# Substitutions in a minibinder against a TlpA family disulfide reductase

The chemical problem here is how to cover exposed hydrophobic side chains while satisfying the backbone groups and arginines that lie among them. The target is a TlpA family protein disulfide reductase from Thermoleophilia, and much of the site is made of loops. The binder is a 63-residue minibinder. Every structure and binding outcome below comes from computation, with nothing measured.

Target sequence: MQRSTFALILIAGSLALAACGDDPTLDQGARAQPAPAASAPGDERIDDPALRRLRQRGNRLLDGGAEAFEAELAGLRGTPIVVNQWASWCPPCRAEFPIFQRLAERYAGRVAFLGVDMQDDREAALAFMSELATPYPHYFDEDASISRLFGGGRVSPTTGFYDARGKLVFSHLGAYADDAQLEAEIRRYALR

Starting binder: DDDPDEPSEDEVREILDALRRQRPDLEGKYLFIVNPDSPSRRGRRRFEWNPDTGEFEELPADQ

Co-folded model of the target and the binder:
């Protein structure tokens, strides 16, 4: 059905739903977000403006679907990108997440990291992100339209690698076992 | 078996076969195979590599 119906549902589905009964007139602003991550050391040392903006955005759950995601990729052109598809119902995604947390910090000035939360419930996704905060944002991908762009959509987790020209060059199916596996693929596919 | 919420059996076999060709990096390999056209929890199939048997084993979807 139409985008207008989706937009109405989002507004009406605002978690701030005065359903709490406290102060329904309080302006909650945008959609609920996970608790902000603590400031990461080294933010001021990122020279690339696009990477700095991405880190400053932080651990947020973003909307806008495939169009917004593609615009994000376009804005990151010139920088290699690692995209990690996950879901809150996905134990292998949870198991590998610390690897992404560590390597996103290690490569903060060289590689953009993005998450994609596929076929998930928004409240469950926010809880997951609060427990496993990242220094990078995630796109809500309820219908898998974003995941399909980078070779995901059929396997969870899936990690896509874009080179600095914005070309998808590799998709890793299934969880990583350790930091060395992900780092080797970053070096092979993203850093060239 | 064509449960519309599950991925097709041919697709599952093809994905798992492709992963088997990636030895030796299957240690600890753990994944879900899903139908991207269906958000249903019922269509989610869970697999883990068993190094003792050399096969992927399907696990119950809700653990």
């Amino acid at each position: 059905m139409q985008r207008s119906t989706f937009a109405l549902i989002l507004i009406a589905g605002s978690l701030a739903l005065a359903a709490c009964g406290d102060d329904p007139t309080l302006d909650q602003g945008a959609r609920a977000q996970p608790a902000p991550a603590a400031s990461a050391p080294g933010d001021e040392r990122i020279d690339d403006p696009a990477l700095r903006r991405l880190r400053q955005r932080g651990n947020r759950l973003l909307d806008g679907g495939a169009e917004a995601f593609e615009a994000e990729l376009a804005g990151l052109r010139g920088t290699p990108i690692v995209v990690n598809q996950w879901a809150s119902w996905c134990p292998p995604c949870r198991a590998e997440f610390p690897i992404f947390q560590r390597l996103a910090e290690r490569y903060a000035g060289r590689v953009a990291f993005l998450g994609v939360d596929m076929q998930d419930d928004r409240e469950a996704a926010l809880a997951f992100m609060s427990e496993l905060a990242t220094p990078y944002p995630h796109y809500f991908d309820e219908d898998a339209s974003i995941s399909r762009l980078f070779g995901g959509g059929r396997v969870s987790p899936t990690t896509g690698f874009y080179d600095a020209r914005g070309k998808l060059v590799f998709s890793h199916l299934g969880a990583y076992a350790d930091d060395a596996q992900l780092e080797a693929e970053i070096r092979r596919y993203a850093l060239r | 078996d064509d449960d519309p919420d599950e991925p097709s059996e041919d697709e599952v076999r093809e994905i798992l076969d492709a992963l088997r060709r990636q030895r030796p990096d299957l240690e600890g390999k753990y994944l879900f195979i899903v139908n991207p056209d269906s958000p249903s929890r019922r269509g989610r199939r869970r697999f883990e590599w068993n190094p003792d048997t050399g096969e992927f084993e399907e696990l119950p979807a809700d653990q």

Each trial is built on, and compared with, the best design so far, which I call the template. Target residues are always marked as the target's, and the rest belong to the binder.

## Trial 1: Y30Q

When Y30Q is modeled, the complex is greatly stabilized. Y30, on the first strand, lies against target P91 and P92 and makes a backbone hydrogen bond with target A175. Glutamine keeps that bond and the contact with target P92, while R46 takes over against target P91. S38 loses a backbone bond to target Q119. My inference is that a slimmer side chain fits better beside the prolines and leaves room for R46. Y30Q enters the template.

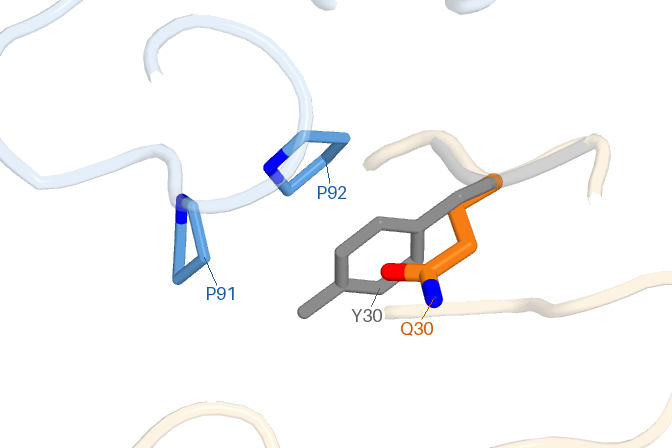
Y30Q beside target P91 and P92, with the old side chain in gray, the new one in orange and target residues in blue. The close-ups each come from a single predicted structure, whose polar contacts are dashed; the text counts only contacts that most of the models share.

## Trial 2: A18E and R23S

When A18E and R23S are applied, contact with the target should strengthen. A18, on the first helix, has no stable partner, whereas the longer glutamate reaches target L173. Loop position 23 makes no lasting contact as either residue. Nearby, Q22 now settles against target F170 and L173 and hydrogen bonds to the latter's backbone. The helix probably sits better against this target strand, though neither substitution can be credited alone. Both are carried forward.

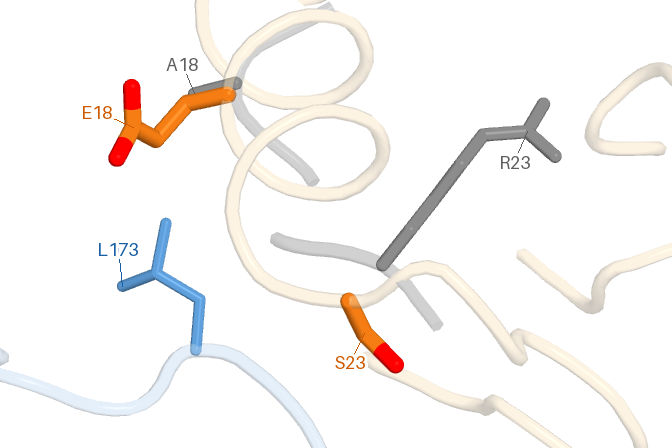
A18E and R23S, shown with target L173.

## Trial 3: P36V and D37S

If I had to sum up the prediction for P36V with D37S, it'd be "much worse". In the loop after the first strand, P36 rests against target R148, G153 and R154, and D37 forms a salt bridge with target R148. Valine touches target A144 and G153 but leaves both arginines, and serine cannot replace the salt bridge. The backbone bond from position 36 to target R148 goes too, so releasing that arginine is a likely cost. The template stays.

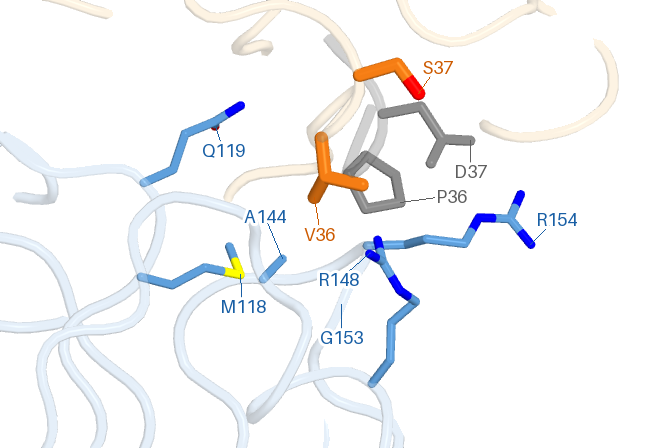
P36V and D37S among target Q119, A144, R148, G153 and R154.

## Trial 4: Q22Y and R44L

The variant with Q22Y and R44L is predicted to be strongly affinity-lowering. Q22 hydrogen bonds to the backbone of target S171 and L173, while tyrosine finds no steady contact. The loop residue R44 lies on target W89 and bonds to the backbone of target Q119. Leucine keeps only the packing, and N35 and P36 also lose their bonds to target Q119. Polar anchors seem to fail in two places at once, and neither substitution is kept.

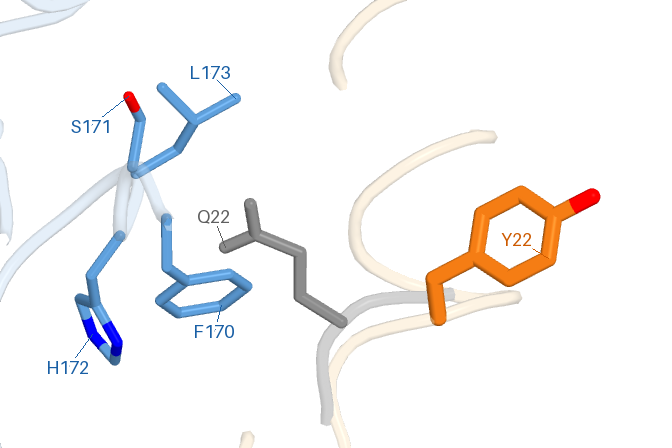
Q22Y next to target F170, S171, H172 and L173.

## Trial 5: F32L and P36Y

Modeling F32L with P36Y gives a greatly destabilized complex. From the first strand, F32 covers target W89, C90, P91 and P92, and the smaller leucine no longer reaches target P91. Tyrosine at 36 keeps proline's packing partners but loses the backbone bond to target R148, while N35 and R44 lose bonds to target Q119. Poorer hydrophobic coverage, a less rigid loop or both could be responsible. The template is unchanged.

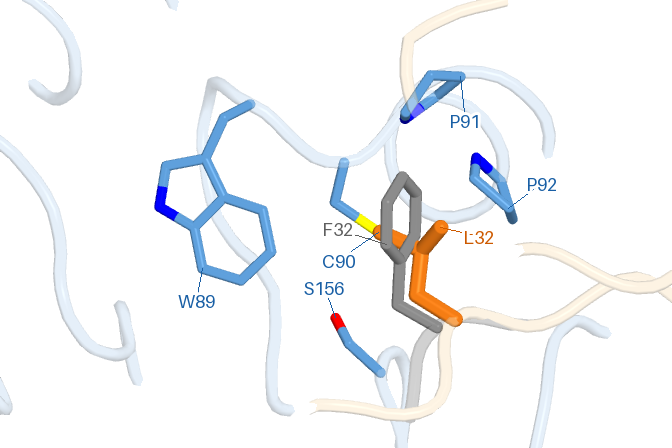
F32L against target W89, C90, P91, P92 and S156.

## Trial 6: I15V

With I15V applied, predicted binding should persist about unchanged. I15, on the helix, touches target R154 and V155. Valine, one carbon smaller, reaches only target V155, but E14 gains a salt bridge with target R154, which may compensate. The template keeps I15.

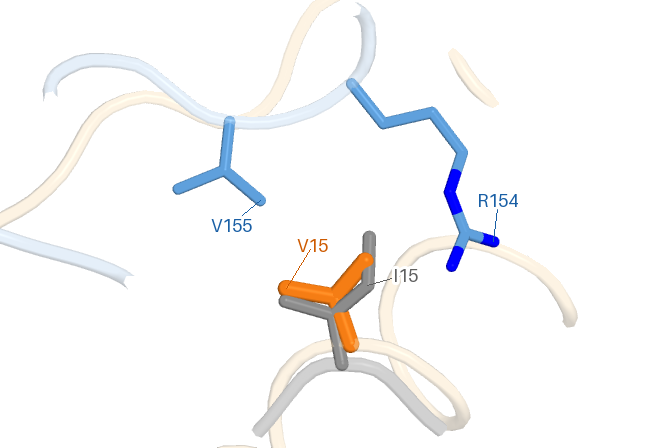
I15V beside target R154 and V155.

## Trial 7: L31M and R44M

In a word, the prediction for L31M with R44M is "worse". Strand position 31 contacts target V155 either way. Methionine at 44 still lies on target W89 but cannot donate arginine's hydrogen bond to target Q119. N35 and P39 also lose contact with that glutamine, although S38 gains a bond to it and R41 reaches target W89. I suspect position 44, but the pair does not isolate it. Neither is kept.

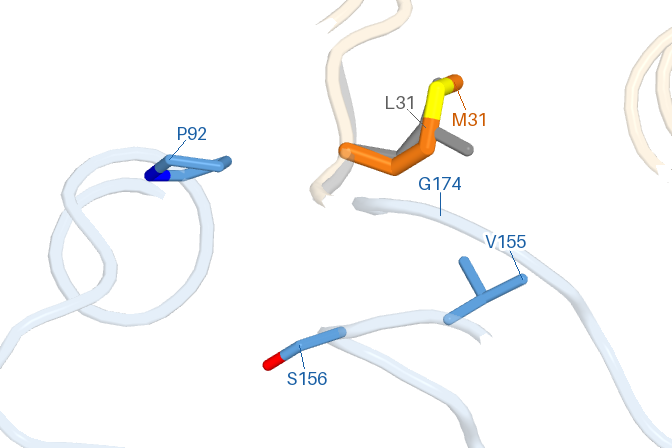
L31M with target P92, V155, S156 and G174.

## Trial 8: I15Q and R44F

The I15Q and R44F variant is computed to be strongly affinity-lowering. Glutamine keeps isoleucine's partners but puts a polar amide beside the hydrophobic target V155. Phenylalanine contacts target W89 without bonding to target Q119, and the backbone bonds from N35 and P36 to that residue disappear. New contacts from R41 to target W89 and D120 apparently do not make up for this. The template stands.

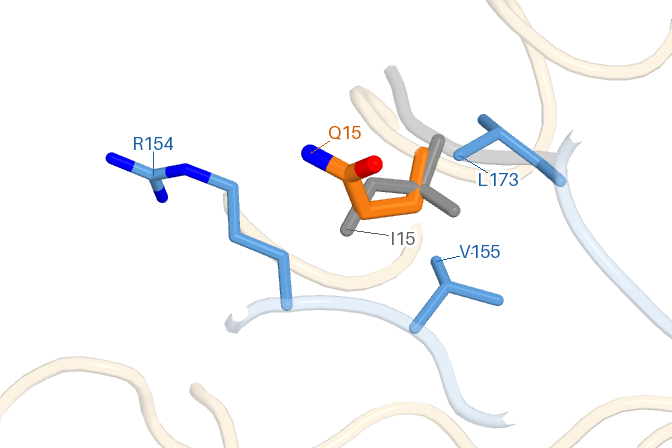
I15Q near target R154, V155 and L173.

## Trial 9: L19V and P39N

When L19V and P39N are modeled, the complex is stabilized. Helix position 19 touches target L173 before and after, and loop position 39 likewise stays against target Q119. The contacts therefore don't explain the gain or show which substitution supplies it. Both join the template.

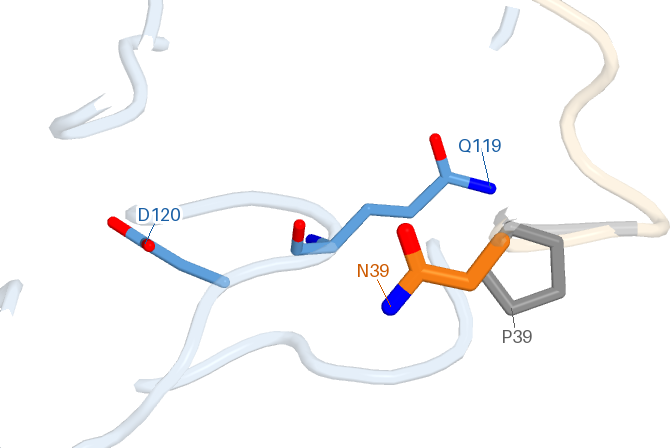
P39N beside target Q119 and D120.

## Trial 10: V19I and E27H

When V19I and E27H are applied, binding is expected to stay much the same. Isoleucine meets target L173 just as valine does, and loop position 27 only grazes target A177 as either residue. The helix seems to tolerate the extra carbon without profiting from it. Neither substitution is adopted.

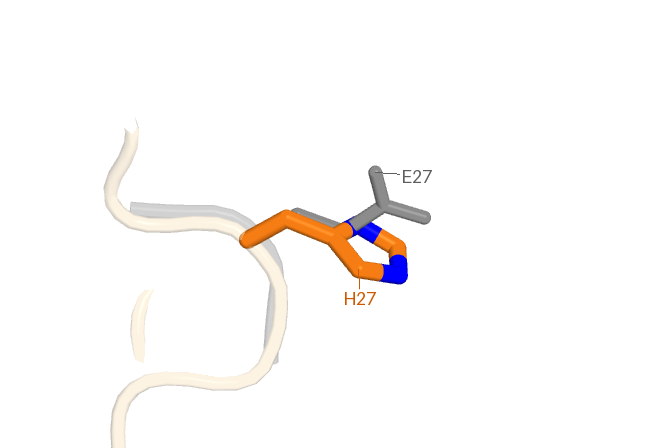
E27H, with no target residue close enough to be drawn.

## Trial 11: Q22M and V34Y

My one-word summary of the prediction for Q22M with V34Y is "worse". Methionine keeps contact with target F170 but gives up both of glutamine's bonds to the target backbone. In the loop, tyrosine retains valine's hold on target R154, adds packing with target M118, Q119, G153 and V155, and bonds to the backbone of target G152 and G153. N39 meanwhile leaves target Q119. The losses at 22 may outweigh the additions, or the large ring may strain the loop. The template stays.

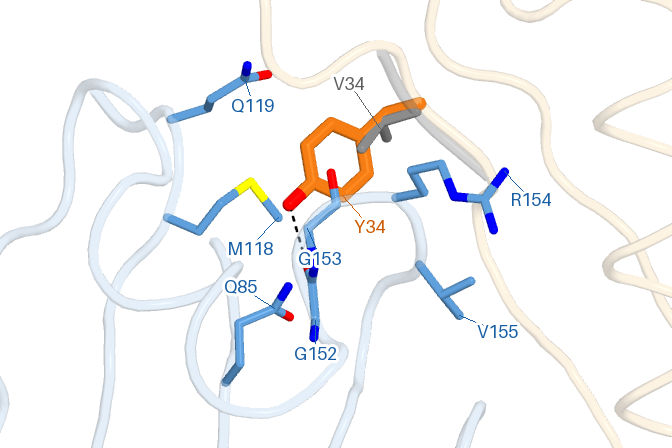
V34Y among target M118, Q119, G152, G153, R154 and V155.

## Trial 12: E27L

Variant E27L is predicted to be affinity-preserving. Like glutamate and histidine, leucine only brushes target A177, which suggests that this position is too peripheral for its chemistry to matter much. E27 remains in the template.

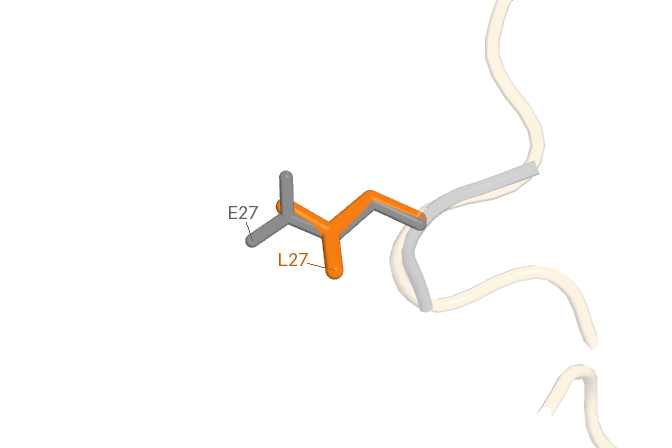
E27L, with no target residue near enough to appear.

## Trial 13: R44S

When R44S is modeled, the complex is destabilized. Serine hardly reaches target W89 and loses the bond to target Q119, though R41 moves onto the tryptophan. N35 also loses its bond to target Q119, P36 stops packing against target R148, and the D37 salt bridge breaks. This trial isolates position 44 and suggests that arginine both grips the target and positions the neighboring loop. R44 is retained.

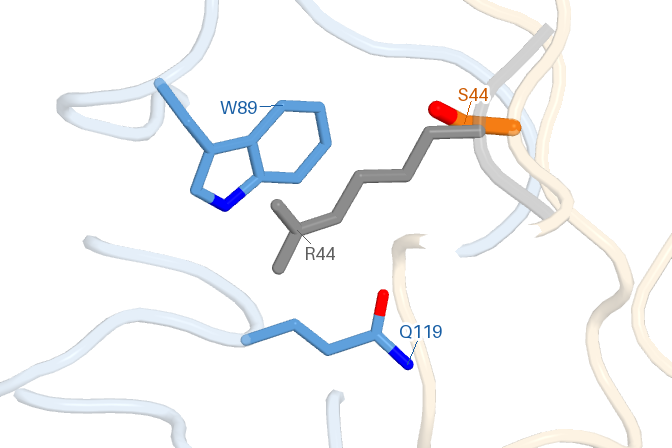
R44S beside target W89 and Q119.

## Trial 14: E11K and R44L

With E11K and R44L applied, contact with the target should weaken. E11, on the helix, forms a salt bridge with target R154, whereas lysine brings a like charge and finds no partner. E18 picks up a bridge to that arginine, but I15 and P36 come away from it, and I15 also leaves target V155. Leucine at 44 again packs without the hydrogen bond. Either substitution could contribute, and both are dropped.

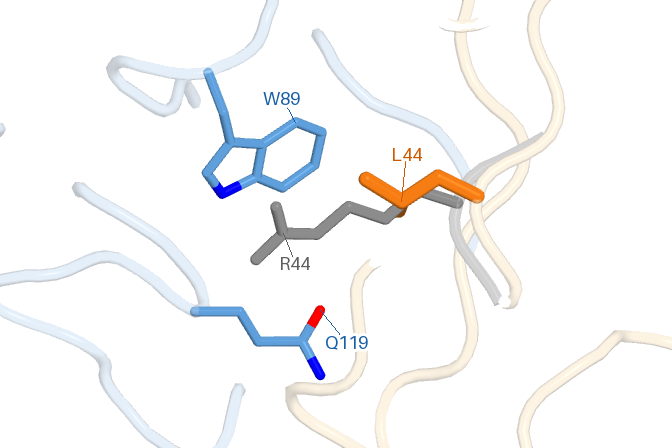
R44L beside target W89 and Q119.

## Trial 15: K29I

Put briefly, the prediction for K29I is "far worse". K29, just before the first strand, hydrogen bonds to target H172 and the backbone of target L173 and A175, and lies along target G174. Isoleucine merely skims target A175, and Q22 loses its contacts with target F170 and S171. The site appears to need lysine's reach and amino group, so K29 stays.

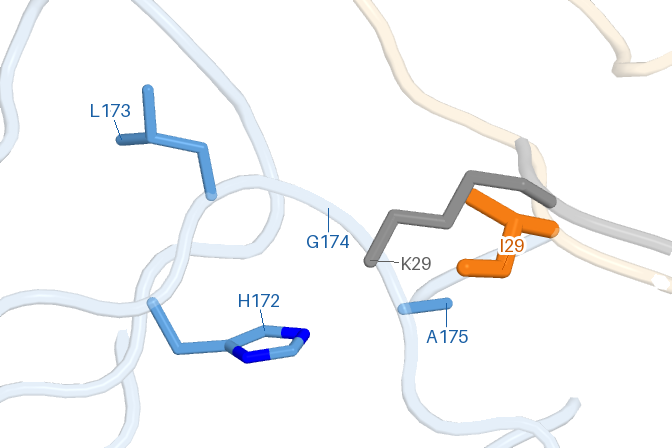
K29I with target H172, L173, G174 and A175.

## The best design

The best design is the template from trial 9, which carries A18E, L19V, R23S, Y30Q and P39N. It is predicted to bind far better than the start, and its interface is modeled with confidence.

Final binder: DDDPDEPSEDEVREILDEVRRQSPDLEGKQLFIVNPDSNSRRGRRRFEWNPDTGEFEELPADQ

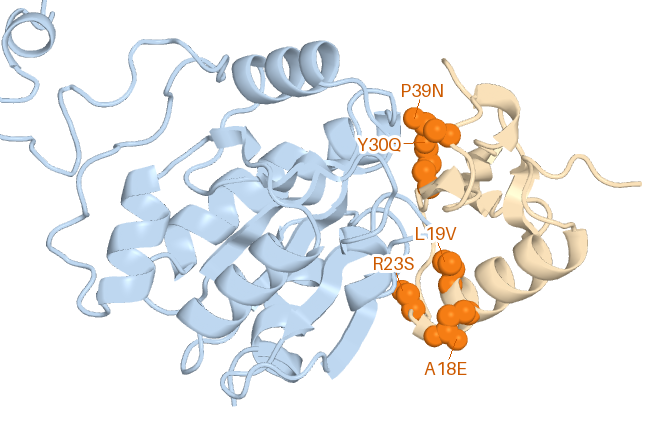
The whole final complex, with the target in pale blue, the binder in pale orange and side chains that differ from the start as orange spheres.

## What this target wants from a binder

The predictions favor a strand and adjoining loop whose backbone at positions 30, 32 and 34 pairs with target A175, S156 and R154. Glutamine is much preferred to tyrosine at 30, and the F32 ring covers the target's tryptophan and proline patch.

Around this core, they favor long hydrogen bond donors that reach the target backbone. Single substitutions support K29 and R44, while the case for Q22 rests on paired ones. Paired trials also point toward keeping F32, a rigid P36, and the acids E11 and D37 opposite target R154 and R148. On the helix, isoleucine or valine suits 15 and 19, and E18 adds contact with target L173. Position 27 accepts every residue tried.

The main thing the predictions advise against is trading the polar anchors for hydrophobic side chains. Every variant that does so at 22, 29 or 44 is predicted to bind less well, even when the new residue still packs against the target.